The target was an aspartyl/asparaginyl beta-hydroxylase domain-containing protein from Alphaproteobacteria: MDIGVPIRPLGEVDAKPLIDKVKSLDAEVWNSCDLRQKAYDVHSDTKSIVLLFARGWPNVRVEQYPGWPHLAREAVPLMADIIKKHYTDGGSIIRAMVANLVKGGTISEHYDAAPSFKYGHRIHVPLQTNDKVRFLIEGKRHIMKVGEAYEINNLKDHAVYNEGDEDRYHLVFDYVPPEVA

The starting antibody Fv, with heavy (HC) and light (LC) chains each numbered sequentially, was: VH: EVQLVQSGAEVKKPGASVKVSCKASGYTLVDDWMHWVRQAPGQGLEWIGGIDPENGDTKYRQKFQGRVTMTADTSTSTVYMELSSLRSEDTAVYYCARQEEYWTMWYDINAINVWGQGTLVTVSS VL: DVQVTQSPSSLSASVGDRVTITCRSSQSSNEKNEPASISWYLHKPGKAPQLLIYEEKKRASGVPDRFSGSGSGTDFTLTISSLQPEDFATYYCMQNVVQPLTFGQGTKVEIK

Predicted complex (target, then binder):
Amino acid sequence: MDIGVPIRPLGEVDAKPLIDKVKSLDAEVWNSCDLRQKAYDVHSDTKSIVLLFARGWPNVRVEQYPGWPHLAREAVPLMADIIKKHYTDGGSIIRAMVANLVKGGTISEHYDAAPSFKYGHRIHVPLQTNDKVRFLIEGKRHIMKVGEAYEINNLKDHAVYNEGDEDRYHLVFDYVPPEVA
Amino acid sequence: EVQLVQSGAEVKKPGASVKVSCKASGYTLVDDWMHWVRQAPGQGLEWIGGIDPENGDTKYRQKFQGRVTMTADTSTSTVYMELSSLRSEDTAVYYCARQEEYWTMWYDINAINVWGQGTLVTVSS
Amino acid sequence: DVQVTQSPSSLSASVGDRVTITCRSSQSSNEKNEPASISWYLHKPGKAPQLLIYEEKKRASGVPDRFSGSGSGTDFTLTISSLQPEDFATYYCMQNVVQPLTFGQGTKVEIK
């Protein structure tokens, strides 16, 4: 959604249960829970554990993905708390994943334009990051901290560079309020 | 190369039914929505409805509700549209069209981008 | 239902002309003013419709760069920067924000 600013801080969140769970996962989970339509793997520097994914706009169908049984216990309360505090309740989480931008990896500049991105709020919760990560929105760097939540303006050009020596994990989800239907 | 190949032209009498097929080649029909669009002579494009081939869910424009049935056979990568109680106003070219939907958190496509060659259905006495 | 209305309904132009076609979306009775999701199609008699632009301004694969899309909110524009002989066709906008999916009435671009 175009939120009128590049990024909006949502304050502190209790991310520790999810952080601990994500760090306990074997590589097999990361390899088996990614998006099944990876034929367009233009971002080979990223892996994801997908919990929820939507398709078929405007006939949106939200499906539980293989990451759901691994992370939902920790992720759902976190997402629900953010939604309850900052948004109109009673909508739908249409996408949710934990994204890993591997050390030295990049996500090239892009913007999200599909209809579901226009009506949804894109929310990030950093789970592991470092001071050499450059998250750019319209060419300007924004710093995100572990244990805080942020809404980004995903309709603006954005890019991410992990110039650090550790992997970067974010919970990323899209929330569509009930007044959008 | 991704292609949609439709069944051949049909001539029908009023009150009959027609069933048009749309076979996908160059990819496997899995879960991308397939749409049906028609153009009557001298008219614009009109969406009829669509089908999710994975589970058979359908959506129809209200004016066709009760007269149209869409089905999919994923084993043959083929979708079908059947239109019943034909009237002369149903004379049109009928197209199937694939909605490609794909994204990561960083890249997206959502487009109805592959169209069949069209099937002329003529309804006359 | 969301309606999309094109303007003009037809135009005459010469090869090399800049052509502009507009598409305006309506509001659903149950929704606020939301951004439309607009695609543009080229259609010639006897041929399948061809996607030119999707998601307002993204050019479909293989579409020449003389085609561009713009606009936001409810007002959208297809521009052909230098009309070519193969561009004489009928152009349609389509919205896919809500069901039913709806096409504009079409804009016929004719050779002068």

Each effect rests on a model's assessment of a predicted interface, so structures and outcomes alike were computed, not measured.

Trial 1 made HC M105E in CDR-H3, and the modelled interface improved. Methionine had rested against target M97 and V172, with a backbone hydrogen bond to R122. Glutamate instead lay against target A99, I107 and H124, bonded through its backbone to H110 and formed a salt bridge with R168. That charge pairing probably explained the gain. This variant became the reference, the best design so far and the basis for further mutations.

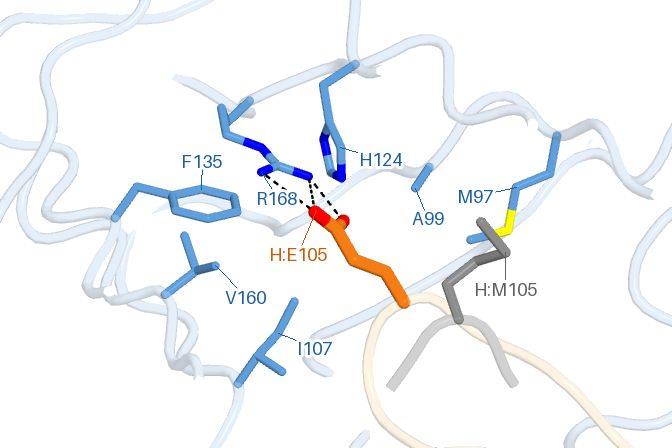
HC M105E, with the old side chain in gray, the new one in orange and target residues including M97, H124 and R168 in blue. Each close-up shows one of several predicted models, with close polar atoms joined by dashes; the discussion ignores those that don't recur across predictions.

Trial 2, HC E101T with LC N96V, gave a far poorer predicted binder. HC E101 in CDR-H3 had hydrogen-bonded to the backbone of target G56 and W57, and LC N96 in CDR-L3 had also bonded to W57. The variant could not be placed reliably, perhaps because two short, branched side chains fitted this loop badly.

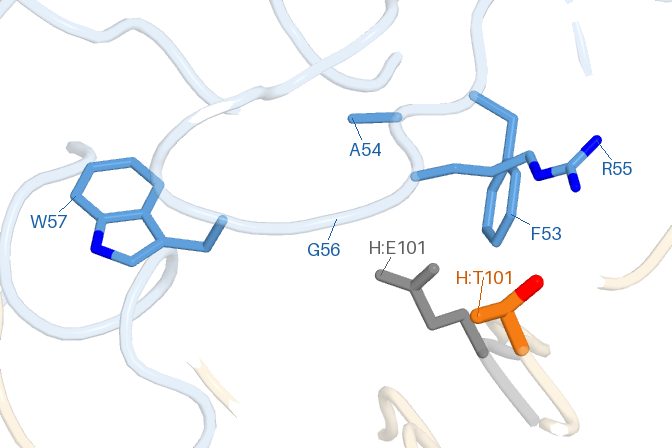
HC E101T beside target R55, G56 and W57.

With HC Y107L/I109W in trial 3, predicted affinity was essentially unchanged, and the reference stayed. Both CDR-H3 residues had leaned on target Y40. Leucine only grazed target H110 and tryptophan found no consistent partner, suggesting that these two contacts were dispensable in this background.

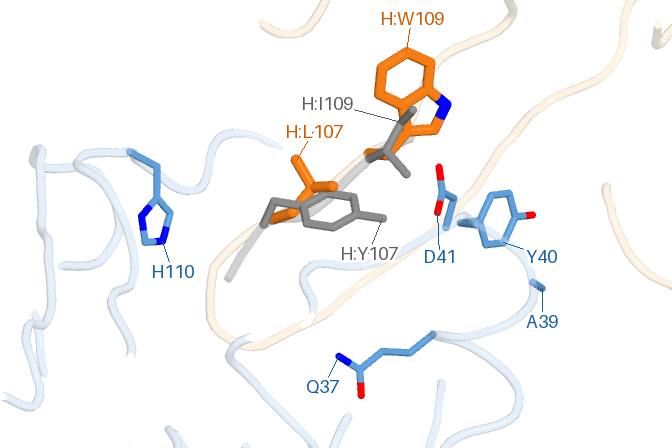
HC Y107L/I109W with target Y40 and H110.

Predicted affinity decreased sharply with HC Y102D in trial 4. This CDR-H3 tyrosine had lain against target R36. Although aspartate can pair with arginine, no dependable pose emerged, so the broad ring seemed more useful here than a negative charge.

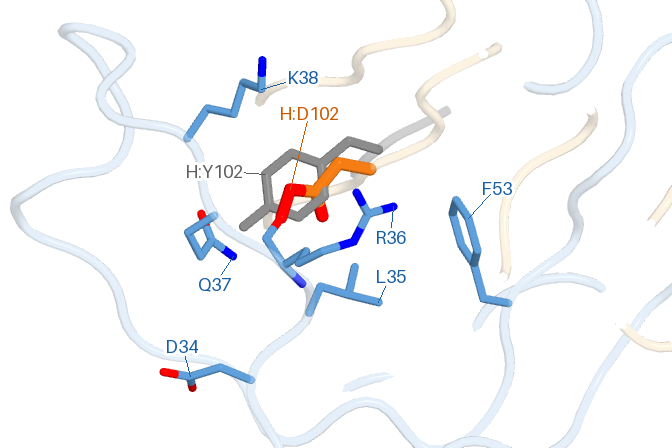
HC Y102D near target R36, Q37 and K38.

Trial 5 combined HC W103V with LC Q99Y, and the modelled interface improved greatly. In CDR-H3, valine kept tryptophan's contacts with target F53, R95 and F117 but gave up the rest, while neighbouring HC T104 gained a backbone hydrogen bond to target R122. In CDR-L3, tyrosine lay along target P58 and N59, exchanging glutamine's hydrogen bond to N59 for one to the G56 backbone. Relief of crowding, the new ring or both may have helped. Both mutations entered the reference.

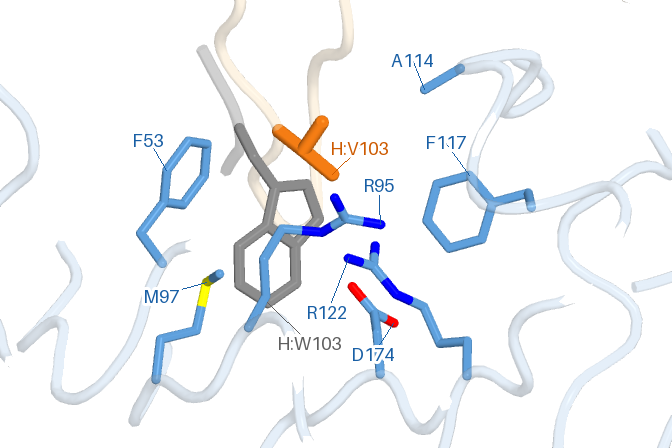
HC W103V among target F53, R95, F117 and R122.

HC D31K with LC V97F, in trial 6, made a better predicted binder and the next reference. In CDR-H1, lysine kept the backbone hydrogen bond to target R55 and added a salt bridge to E63, at the price of sitting near R55's positive charge. In CDR-L3, phenylalanine retained valine's contacts and extended the packing to target W57 and P115. Either the charge pair or the larger nonpolar surface could have outweighed the salt bridges lost elsewhere.

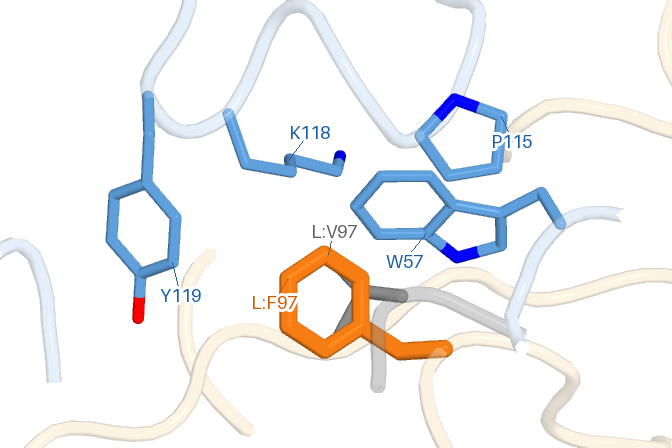
LC V97F with target W57, P115, K118 and Y119.

Trial 7 introduced LC E56W, and the modelled interface deteriorated severely. The CDR-L2 glutamate had formed a salt bridge with target K118, which a bulky, neutral tryptophan could not supply. That loss was a plausible cause, though the variant's position was uncertain.

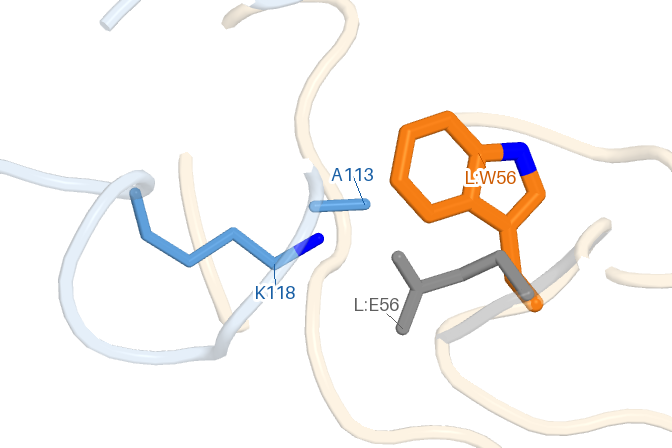
LC E56W, laid onto the earlier design's pose, near target A113 and K118.

In trial 8, HC Y107S with LC F97V decreased predicted affinity markedly. Serine lost the tyrosine's contact with target Y40, and HC E100 and HC Y102 also let go of that residue. Valine kept the backbone hydrogen bond to target W57 but none of phenylalanine's packing. Two patches thus loosened together, and neither mutation could be blamed alone.

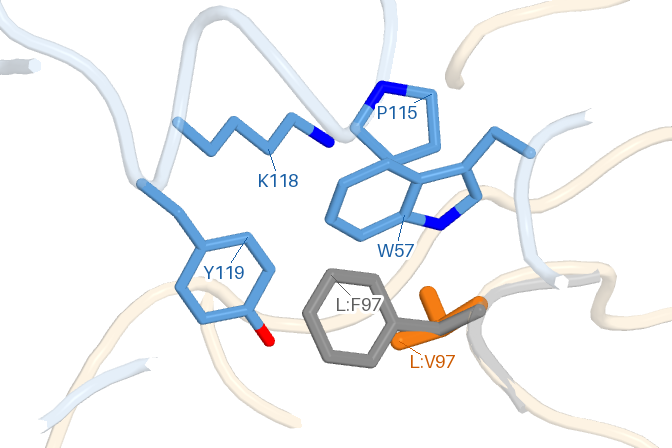
LC F97V beside target W57, P115, K118 and Y119.

Trial 9, LC Y99R, produced a much poorer predicted binder. Tyrosine had covered target P58 and N59, whereas the arginine variant had no trustworthy pose. Aromatic rings stack well on proline, and a flexible, charged chain was probably a poor substitute.

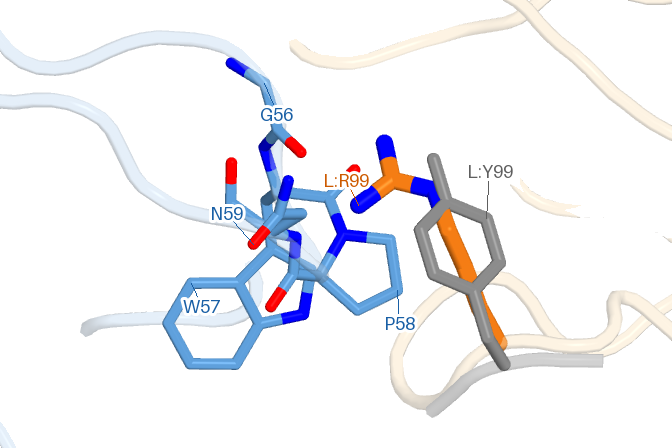
LC Y99R, overlaid on the earlier design's pose, with target P58 and N59.

After LC K58F in trial 10, the modelled interface deteriorated greatly. This CDR-L2 lysine had rested on target Y111 and hydrogen-bonded to its backbone. Phenylalanine's side chain cannot donate that bond, which may be why the complex was no longer predicted with confidence.

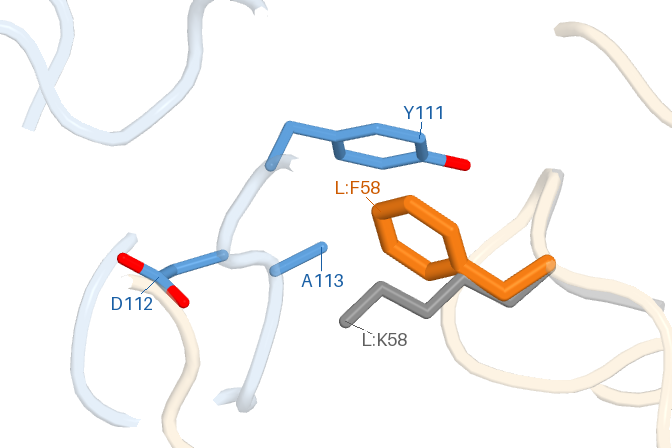
LC K58F, placed on the earlier design's pose, by target Y111, D112 and A113.

Trial 11 paired HC K31E with LC K57M, and predicted affinity decreased steeply. HC K31 had bridged to target E63, which glutamate would be expected to repel, while LC K57 in CDR-L2 had only brushed target Y111. Yet earlier references had tolerated aspartate at HC 31, so charge alone did not explain why this variant lacked a reliable pose.

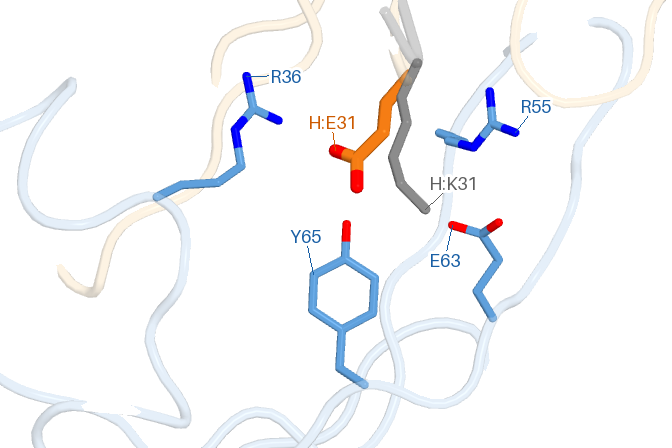
HC K31E, laid onto the earlier design's pose, near target R55 and E63.

HC Y102S with LC K58N, in trial 12, was a far poorer predicted binder. Serine made only glancing contacts where tyrosine had pressed against target R36 and Y40, and HC E100 lost its hydrogen bond to Y40. Asparagine preserved the bond to the target Y111 backbone but not lysine's packing. Both replacements appeared too small to cover their patches.

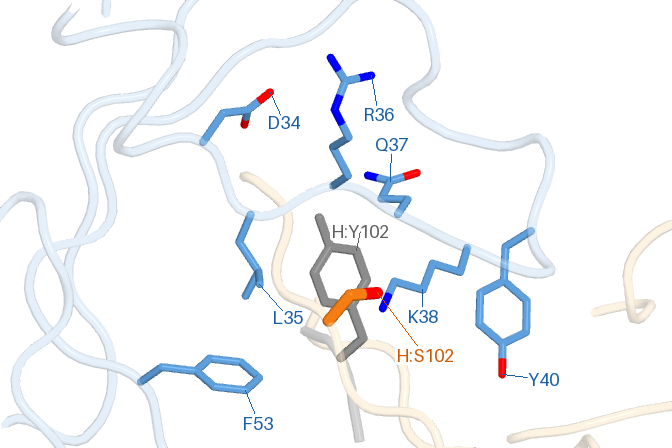
HC Y102S with target R36, Q37 and Y40.

Trial 13 changed the same positions through HC Y102L and LC K58W, and predicted affinity again decreased greatly. No convincing pose remained to show whether the contacts with target R36, Y40 and Y111 survived. Hydrophobic bulk apparently could not replace tyrosine and lysine, each of which combines a packing surface with a polar tip.

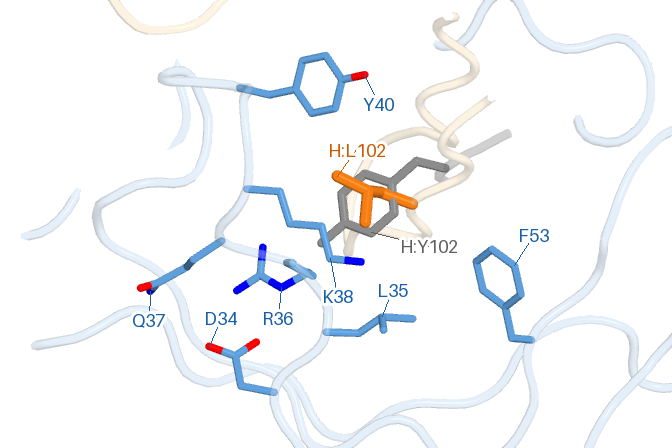
HC Y102L near target R36, Y40 and F53.

With LC N96L/Y99H in trial 14, the modelled interface deteriorated. Leucine lost the backbone hydrogen bond that asparagine had made to target W57, hinting at a shift in CDR-L3. Histidine still met target P58 but, unlike the larger tyrosine, did not cover N59.

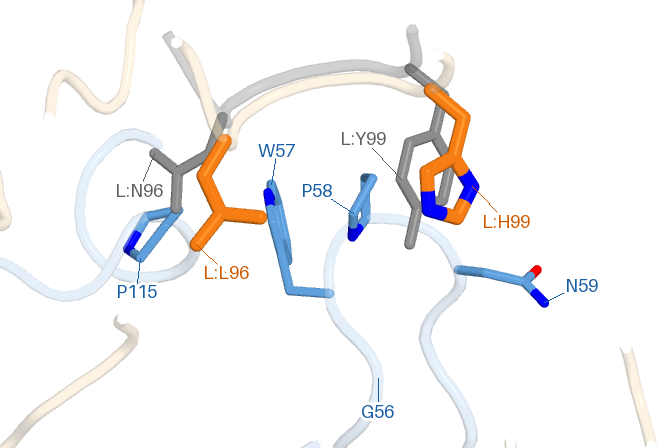
LC N96L/Y99H beside target W57, P58 and N59.

Trial 15, HC E54R/D108F, yielded a much poorer predicted binder, with no well-defined pose. HC E54 in CDR-H2 had formed salt bridges with target R55 and R61, which arginine would probably repel. HC D108 in CDR-H3 had hydrogen-bonded to the backbone of target A113 and A114, something a phenyl ring cannot do. Either change might have sufficed.

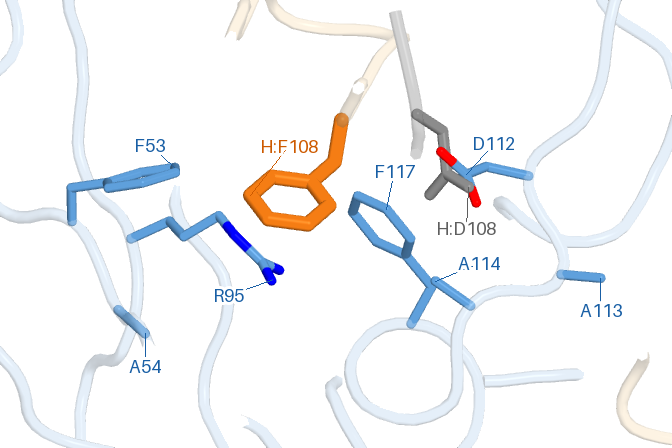
HC D108F with target D112, A113, A114 and F117.

In trial 16, HC W33H/D108Y caused a large decrease in predicted affinity. HC W33 in CDR-H1 had touched target G56, and histidine offered less surface. Replacing HC D108 removed a like charge near target D112 but presumably cost the bonds to the target backbone. The pose was unresolved, and HC D108 was never mutated alone, so its importance remained an inference.

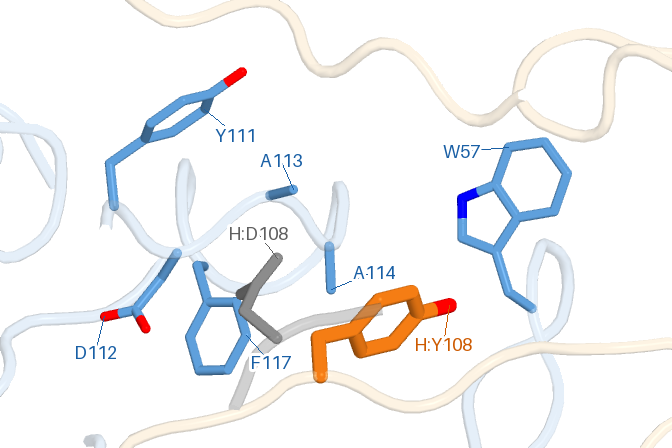
HC D108Y near target D112, A113 and A114.

The best design overall was the reference from trial 6, a far better predicted binder than the start, carrying HC D31K/W103V/M105E and LC V97F/Q99Y: VH: EVQLVQSGAEVKKPGASVKVSCKASGYTLVKDWMHWVRQAPGQGLEWIGGIDPENGDTKYRQKFQGRVTMTADTSTSTVYMELSSLRSEDTAVYYCARQEEYVTEWYDINAINVWGQGTLVTVSS VL: DVQVTQSPSSLSASVGDRVTITCRSSQSSNEKNEPASISWYLHKPGKAPQLLIYEEKKRASGVPDRFSGSGSGTDFTLTISSLQPEDFATYYCMQNFVYPLTFGQGTKVEIK

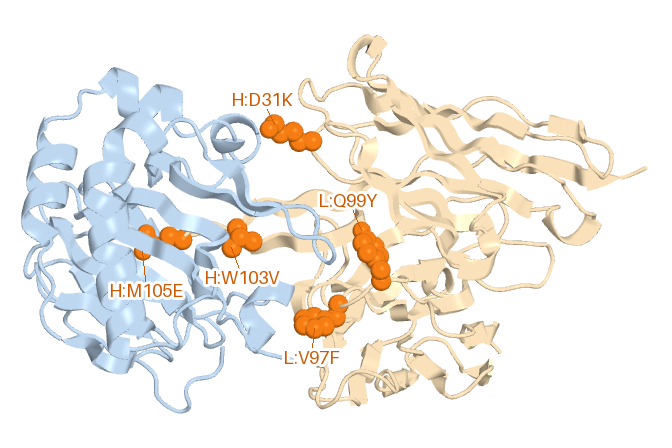
The final complex, with the target in pale blue, the binder in pale orange and side chains that differ from the start as orange spheres.

Against this target, the predictions favored well-placed charges and aromatic packing. Single mutations gave the clearest support: glutamate at HC 105 for target R168, glutamate at LC 56 for target K118, lysine at LC 58 for target Y111, tyrosine at HC 102 against target R36 and Y40, and tyrosine at LC 99 over target P58 and N59.

With less certainty, paired mutations favored a compact valine at HC 103, phenylalanine at LC 97, lysine at HC 31 and an acid at HC 54. They also supported keeping HC E101, HC D108 and LC N96, which hydrogen-bonded to the target loops around W57 and A114. The predictions disfavored replacing these charged or polar anchors with bulky nonpolar groups, reversing charges in salt bridges, and giving up the tyrosines at HC 102 and LC 99.